# A helical minibinder against a glutathione S-transferase domain protein

We begin with a 78-residue helical minibinder, set against a glutathione S-transferase N-terminal domain-containing protein from Alphaproteobacteria.

Target: MIDLHYSATPNGQKIAIMLEEIGEPYRVIPYDIFDGDQLTAEFGRINPNHKLPAIVDQDPAEGGDPITVFESGAILQYLAEKSRRFLPASGAARAATLSWLTWQVAGLGPMGGQASHFLRYAPAGQDYAIDRYTKEVKRLLTVLENGWRRVPMSRATIIRSPTWRSGRAALPHS

Starting design: MEEMLEAYREFKEVMAEIGLSPADQFFVAIILVDYGPVVSADEMREIMRKRKDSDTDDPDEAAAEFFRDLAELLRRRR

Predicted starting complex, target first:
């Protein structure tokens, strides 16, 4: 059983999607971040950064005491390793998967959050900040567009006919 | 949370129909969640429709066209 400490933010939603994909039993522990539920000392012992999501794995694959994980990227990697899905065990494919995961959690996600903040919630007169973050988000989206051709993280190996129809994907080694 | 998961399952079925691997489906979902309020299901279906109508024979080129369309859609949402 995974305890998912959760709020309805993009980072929390990634973990819910992952848990559904791998079929891991879980329960949701909801937090209202507008009420400051995450700021308690009790939650700080789960995540010293006082942010959602976090998990407690009550039934680790190795057995033993419960395992606590925070940061959405670390949670995704932990669940991928537990389920043996989505993350290759070794080699160039693993390196590429971790590169793109890190790119998303350290680049696209945070820069998108900053761009959204300055466009939607910040006071007027923030033109420099808006320009800076929207340009970076646009750059990151161009990296996504171009990068798929050169370093497939999880490229589908799909045989397609000229009349295109569903073929079986050759899954990357996980 | 349940509404988000229901939308994800619908997107997953569409992405599988056009031949994306489960890993690619998951990665697209992570990206879409970052932009969730600004990308409608209809817009996603339009990208999928372009892929079904494409005459591309190379699977790598087909995947690249899909990610190009996705990146362009996300860029327009700012």
């Amino acid at each position: 059983m995974i305890d998912l400490h959760y709020s309805a933010t993009p980072n929390g939603q990634k973990i819910a999607i992952m848990l559904e994909e791998i079929g891991e039993p879980y329960r949701v522990i909801p937090y209202d971040i507008f009420d400051g539920d995450q700021l308690t000392a009790e939650f700080g012992r789960i995540n010293p950064n006082h942010k959602l999501p976090a998990i407690v794995d009550q039934d680790p694959a190795e057995g033993g005491d419960p395992i606590t994980v925070f940061e959405s990227g670390a949670i995704l990697q932990y669940l991928a390793e537990k389920s043996r899905r989505f993350l290759p065990a070794s080699g160039a494919a693993r390196a590429a998967t971790l590169s793109w995961l890190t790119w998303q959690v350290a680049g696209l996600g945070p820069m998108g959050g900053q761009a959204s903040h300055f466009l939607r919630y910040a006071p007027a007169g923030q033109d420099y900040a808006i320009d800076r973050y929207t340009k970076e988000v646009k750059r990151l989206l161009t990296v996504l567009e171009n990068g798929w051709r050169r370093v497939p993280m999880s490229r589908a190996t799909i045989i397609r006919s000229p009349t295109w129809r569903s073929g079986r994907a050759a899954l990357p080694h996980s | 949370m349940e509404e988000m998961l229901e939308a994800y399952r619908e997107f997953k079925e569409v992405m599988a129909e056009i031949g994306l691997s489960p890993a690619d489906q998951f990665f697209v979902a992570i990206i879409l969640v970052d932009y969730g309020p600004v990308v409608s299901a209809d817009e996603m279906r339009e990208i999928m429709r372009k892929r079904k109508d494409s005459d591309t024979d190379d699977p790598d080129e087909a995947a690249a066209e899909f990610f190009r369309d996705l990146a362009e859609l996300l860029r327009r949402r700012r």

The binder's helix 1 lies along target I17 and forms salt bridges with target E20 and E21. Helix 2 presents hydrophobic side chains to target L76, W100, L108 and L144, while its D34 pairs with target K14. Helix 4 covers the target from L141 to W148.

Every structure and outcome here is computed, not measured, with changes in binding read from how a structure prediction model scores each interface. Each variant mutates the baseline, the best binder so far.

## 1. L5Y/R9K/G19E/F27M

L5Y/R9K/G19E/F27M is inferior by the score, and the model cannot place it reliably. In the baseline, binder L5 rests on target A16, I17 and E20, R9 pairs with target E20, and F27 meets target W100 and W103. Disturbing both helices may be too much, but we cannot single out a mutation.

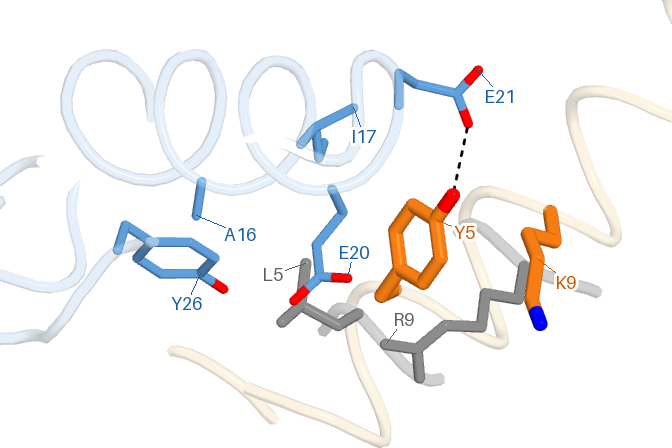
L5Y and R9K near target A16, I17, E20 and E21, with old side chains gray, new ones orange and target residues blue. Only one of the repeated predictions is pictured each time, with dashes for its possible hydrogen bonds; the text counts only contacts that most of the models share.

## 2. D24S/A63V

D24S/A63V leaves the modelled interaction about the same. The larger V63 sits against target W148, while the smaller S24 only grazes it. The binder shifts, gaining contacts such as Y35 with target L108 and losing others, including L74 with target L141. These exchanges seem to cancel.

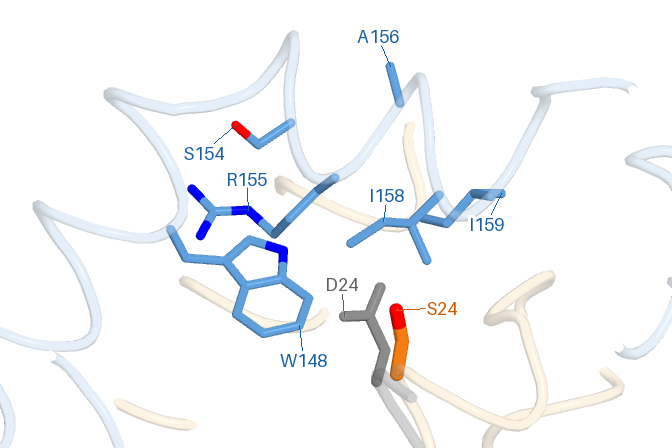
D24S with target W148, I158 and I159.

## 3. F26L/D60S

With F26L/D60S, the modelled interaction gets stronger. Binder F26 lay against target I17, M18 and L76, whereas L26 meets target F86. S60 gives up the aspartate's contact with target R155. Leucine may fit this hydrophobic patch more easily, but the contacts do not explain the gain. Both mutations enter the baseline.

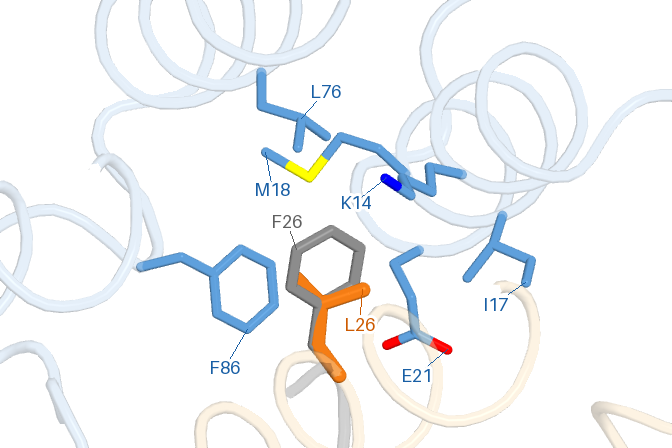
F26L among target I17, M18, L76 and F86.

## 4. A71R

A71R scores about level with the baseline. The alanine only brushed target L141; the arginine lies along it and forms a salt bridge with target E145. An exposed charge pair may do little more than repay the water it displaces. We keep alanine.

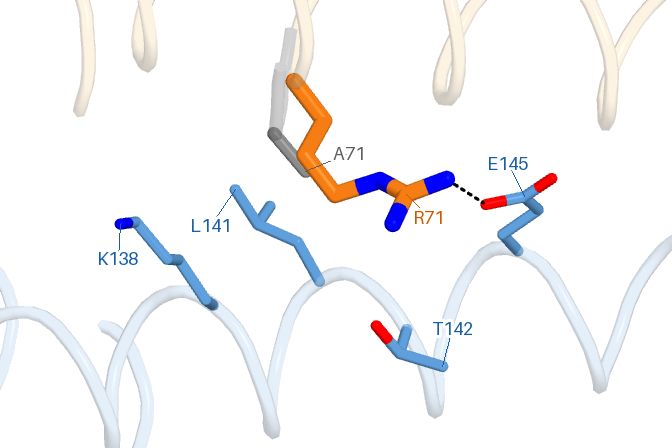
A71R beside target L141 and E145.

## 5. L20K/A63V

L20K/A63V is far less likely to bind, by the model, which finds no dependable arrangement. In the baseline, binder L20 leans on target W148. Since A63V was tolerated in variant 2, suspicion falls on the charge introduced at this hydrophobic contact, though the background differs.

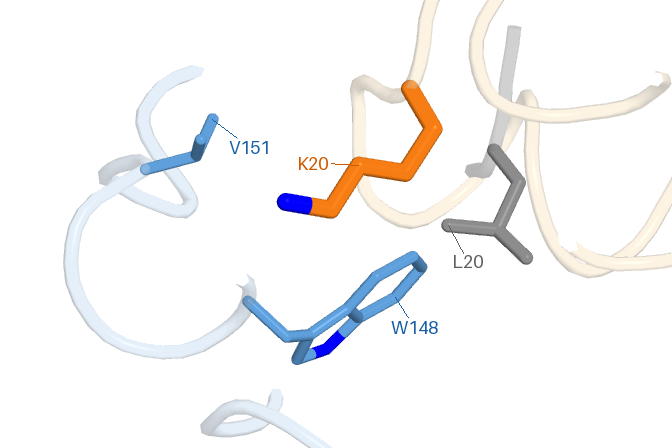
L20K near target W148 and V151.

## 6. Y8W/F27Y

Y8W/F27Y is far inferior by the score, and its placement is uncertain. Baseline Y8 touches target I17 and hydrogen-bonds to target E21, while F27 lightly meets target W100 and L144. Tryptophan removes the hydroxyl at one site, and tyrosine adds one in hydrophobic surroundings at the other. Either could be costly.

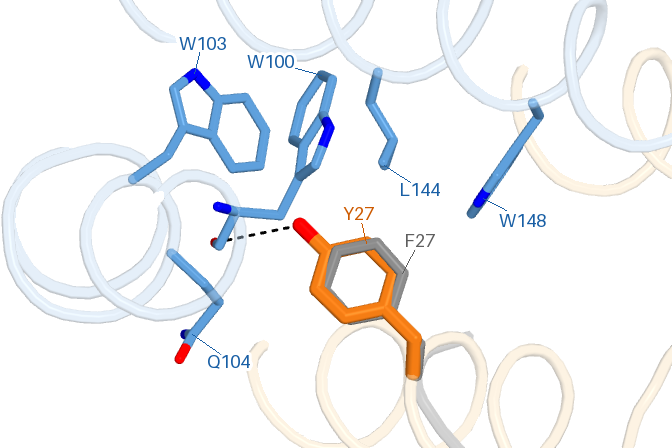
F27Y with target W100, W103 and L144.

## 7. D34E/L74V

After D34E/L74V, the model finds binding about as likely as before. Binder E34 keeps the salt bridge to target K14 and hydrogen bond to target Q104, and also reaches target G109. The shorter V74 leaves target L141 and just skims V137. A gain may offset a loss, and the baseline stands.

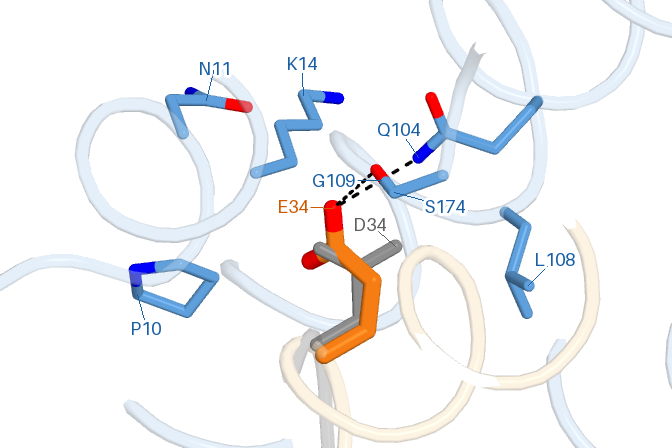
D34E near target K14, Q104 and G109.

## 8. E17F/L26Y/D34W/D57S

The modelled interaction gets much weaker with E17F/L26Y/D34W/D57S, and no trustworthy complex emerges. Binder E17 and D57 had no lasting target contacts, while L26 touched target F86. Replacing D34 with a bulky ring would remove its salt bridge to target K14 and could crowd that polar site, but the mutations are not separated.

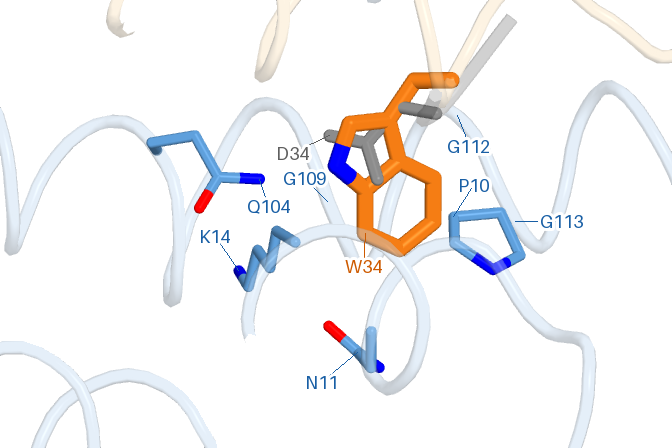
D34W among target N11, K14, Q104 and G109.

## 9. D24S/D34Q/V38L/R75D

D24S/D34Q/V38L/R75D is superior by the score. Binder Q34 trades the bonds to target K14 and Q104 for a hydrogen bond to the backbone of target G109. L38 settles against target S116, where valine only grazed R120, and S24 stays on target W148.

At position 75, a positive arginine beside target K138 becomes an aspartate that pairs with it. Binder E65 also gains a salt bridge to target R149. Better charge matching and added reach plausibly help, and all four mutations go forward together.

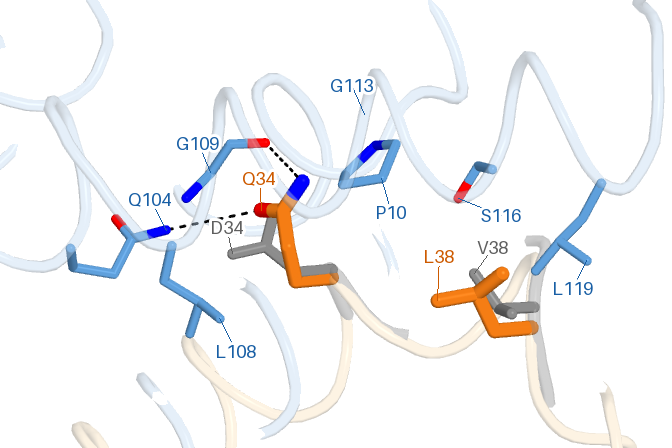
D34Q and V38L with target Q104, G109 and S116.

## 10. I30L

I30L makes no real difference to the score. The leucine keeps contact with target K14 and L76 and exchanges Q104 for I17. The binder shifts, and its L26 loses target M18. Either isomer appears to suit the site, and isoleucine stays in the baseline.

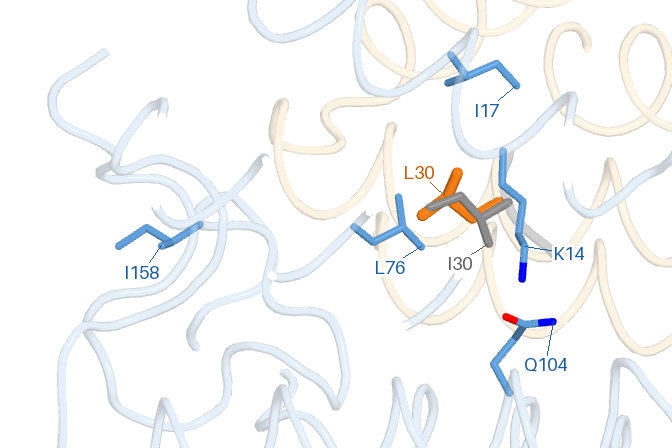
I30L among target K14, I17, L76 and Q104.

## 11. A64L/R78M

By the model, A64L/R78M is less likely to bind. Binder L64 moves its contact from target E145 to W148 while keeping R149. M78 touches target T134 and V137 but cannot keep the arginine's salt bridge to target D131. The bridge from binder E65 to target R149 also disappears, suggesting that the new hydrophobic contacts do not repay the lost charge pairs.

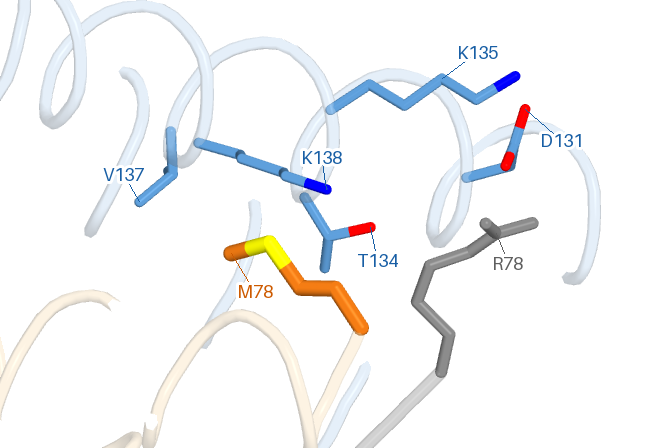
R78M near target D131, T134 and V137.

## 12. Y35I

Y35I makes the modelled interaction stronger. The tyrosine touched target L108, V137 and L141; the isoleucine keeps only L141, which binder L74 now reaches too. A compact aliphatic side chain may let helices 2 and 4 settle together on this patch, so a residue can touch less and still serve better. I35 joins the baseline.

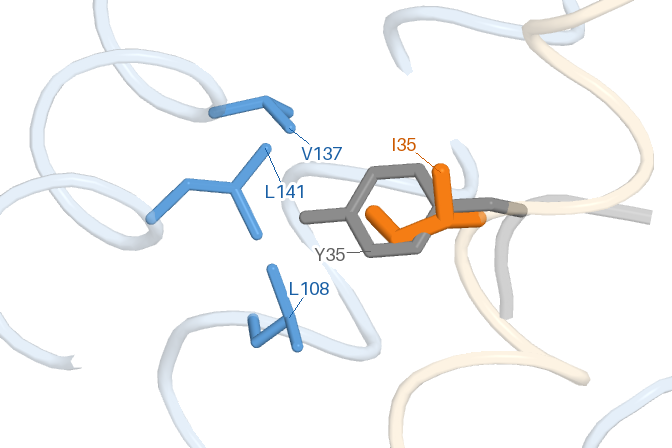
Y35I against target L108, V137 and L141.

## 13. L26F/I35L

L26F/I35L is on a par with the baseline by the score. Binder F26 adds target I17 to its contacts with M18 and F86, but I30 loses target L76. L35 meets target L141 just as isoleucine did. The ring seems to redistribute the packing, and neither mutation is kept.

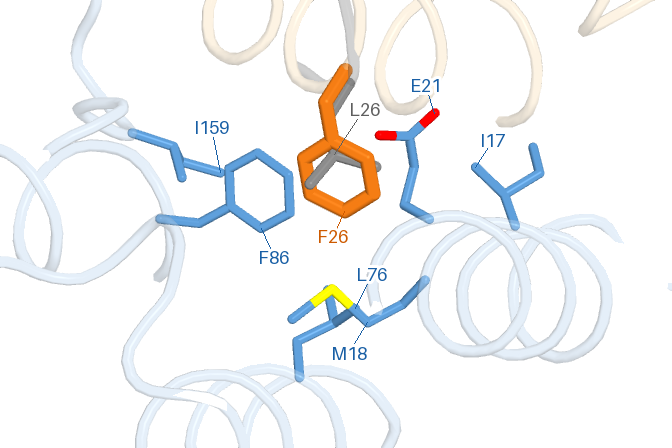
L26F with target I17, M18, L76 and F86.

## 14. R68A

With R68A, the modelled interaction holds about steady. The alanine still touches target E145 and removes a positive charge close to target R149. Relieving that repulsion may balance the loss of a long side chain beside the glutamate. The baseline retains arginine.

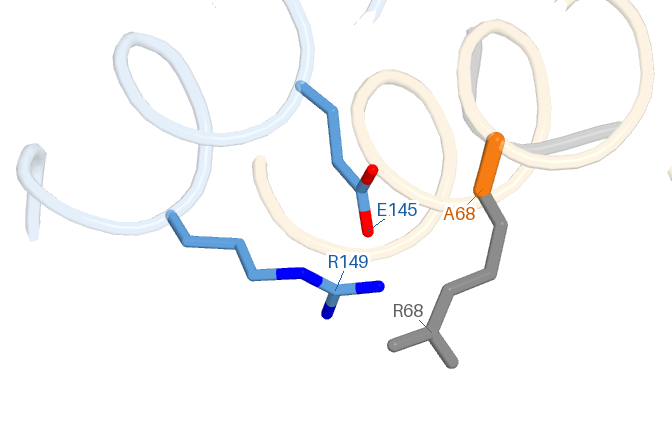
R68A beside target E145 and R149.

## 15. L5F/I30M

L5F/I30M is about as likely to bind as the baseline, by the model. Binder F5 adds target I17 to A16 and E20, but the salt bridge from binder R9 to target E20 goes. M30 keeps target K14 and swaps L76 and Q104 for M18. Both sites seem to tolerate another hydrophobic shape, and the baseline is unchanged.

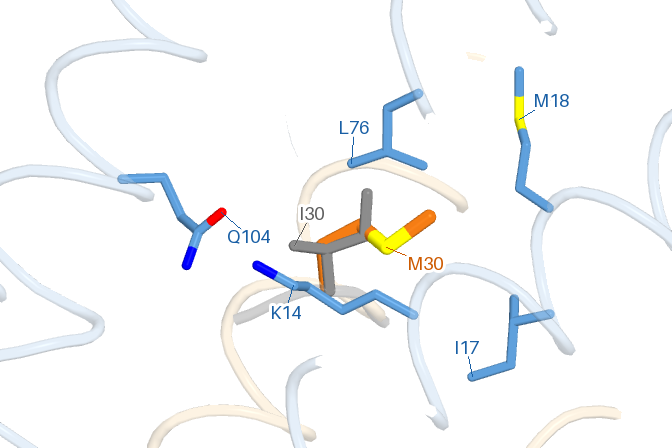
I30M among target K14, M18, L76 and Q104.

## 16. I30L/I35L

By the score, I30L/I35L is superior. Binder L30 holds target K14 and L76 but releases Q104, L35 stays on target L141, and R78 gains target T134. These small changes do not explain the result. Neither mutation brought a gain in its earlier setting, so the two may cooperate, perhaps because leucine favors a helix more than isoleucine does. The pair enters the baseline.

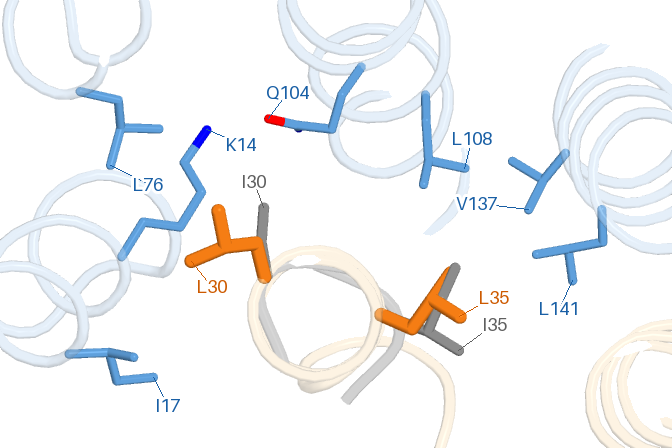
I30L and I35L with target K14, L76 and L141.

## 17. I31S/Q34D

The modelled interaction gets weaker with I31S/Q34D. Binder S31 hydrogen-bonds to target Q104 but abandons the isoleucine's contacts with target L108 and L144. D34 regains the salt bridge to target K14 while losing glutamine's hydrogen bonds to target N11 and Q104. Either the lost hydrophobic packing or the altered polar network could be responsible.

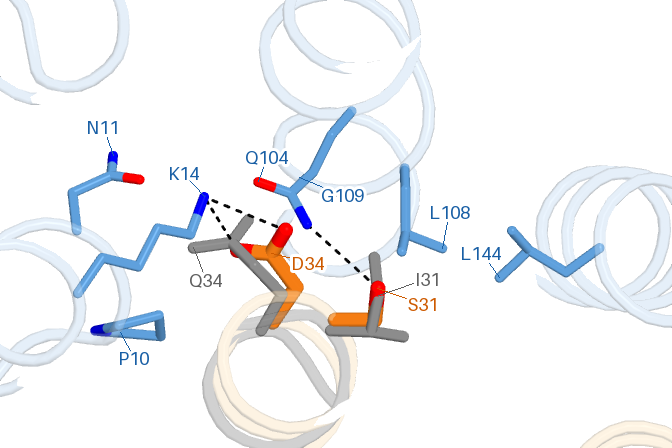
I31S and Q34D near target N11, K14, Q104, L108 and L144.

## 18. L20V

L20V is less likely to bind, by the model. The leucine rested on target W148, and the valine makes no lasting target contact. Farther away, binder L5, A64 and L74 lose target A16, E145 and L141, respectively. Together with variant 5, this suggests that the loop needs both hydrophobicity and reach to help seat the binder.

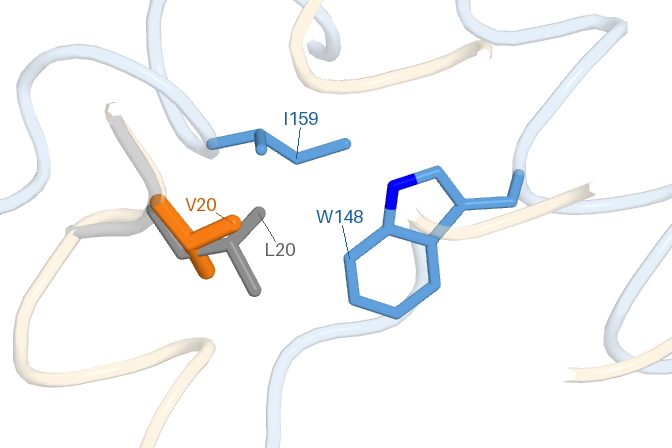
L20V near target W148 and I159.

## What this target wants

The best design overall is variant 16, which carries D24S/F26L/I30L/D34Q/Y35L/V38L/D60S/R75D relative to the start. It is far superior to the starting design by the score, and its interface is predicted with confidence.

Final design: MEEMLEAYREFKEVMAEIGLSPASQLFVALILVQLGPLVSADEMREIMRKRKDSDTDDPSEAAAEFFRDLAELLDRRR

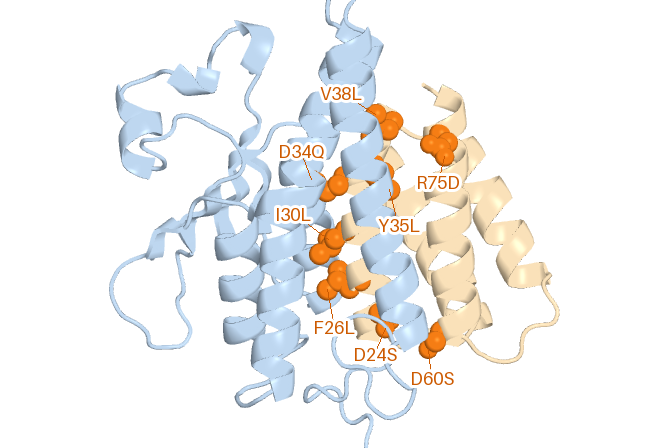
The final complex, with the target pale blue, the binder pale orange and side chains that differ from the start as orange spheres.

The predictions favor a hydrophobic center: binder L26 on target F86, F27 on W100 and L144, L30 on L76, and I31 on L108 and L144. Against target L141, binder position 35 does better with a compact aliphatic residue than with tyrosine. Against target W148, position 20 favors leucine, with binder F67 alongside. These two positions have the clearest evidence, because single mutations tested them.

Polar groups surround that center. Binder Q34 hydrogen-bonds to target N11 and Q104, and Y8 to target E21. The favored design sets positive R9, K12 and R78 opposite target E20, E21 and D131, and negative E61 and E65 opposite target R149, with D75 opposite target K138.

The predictions discourage shortening binder L20. Less certainly, since these mutations came in groups, they also argue against a charge at 20, replacing F27, serine at 31, a bulky ring at 34 and hydrophobic substitutions that break the surrounding salt bridges. An extra contact is no guarantee of a gain: the model appears to favor side chains that let the neighboring helices sit well together.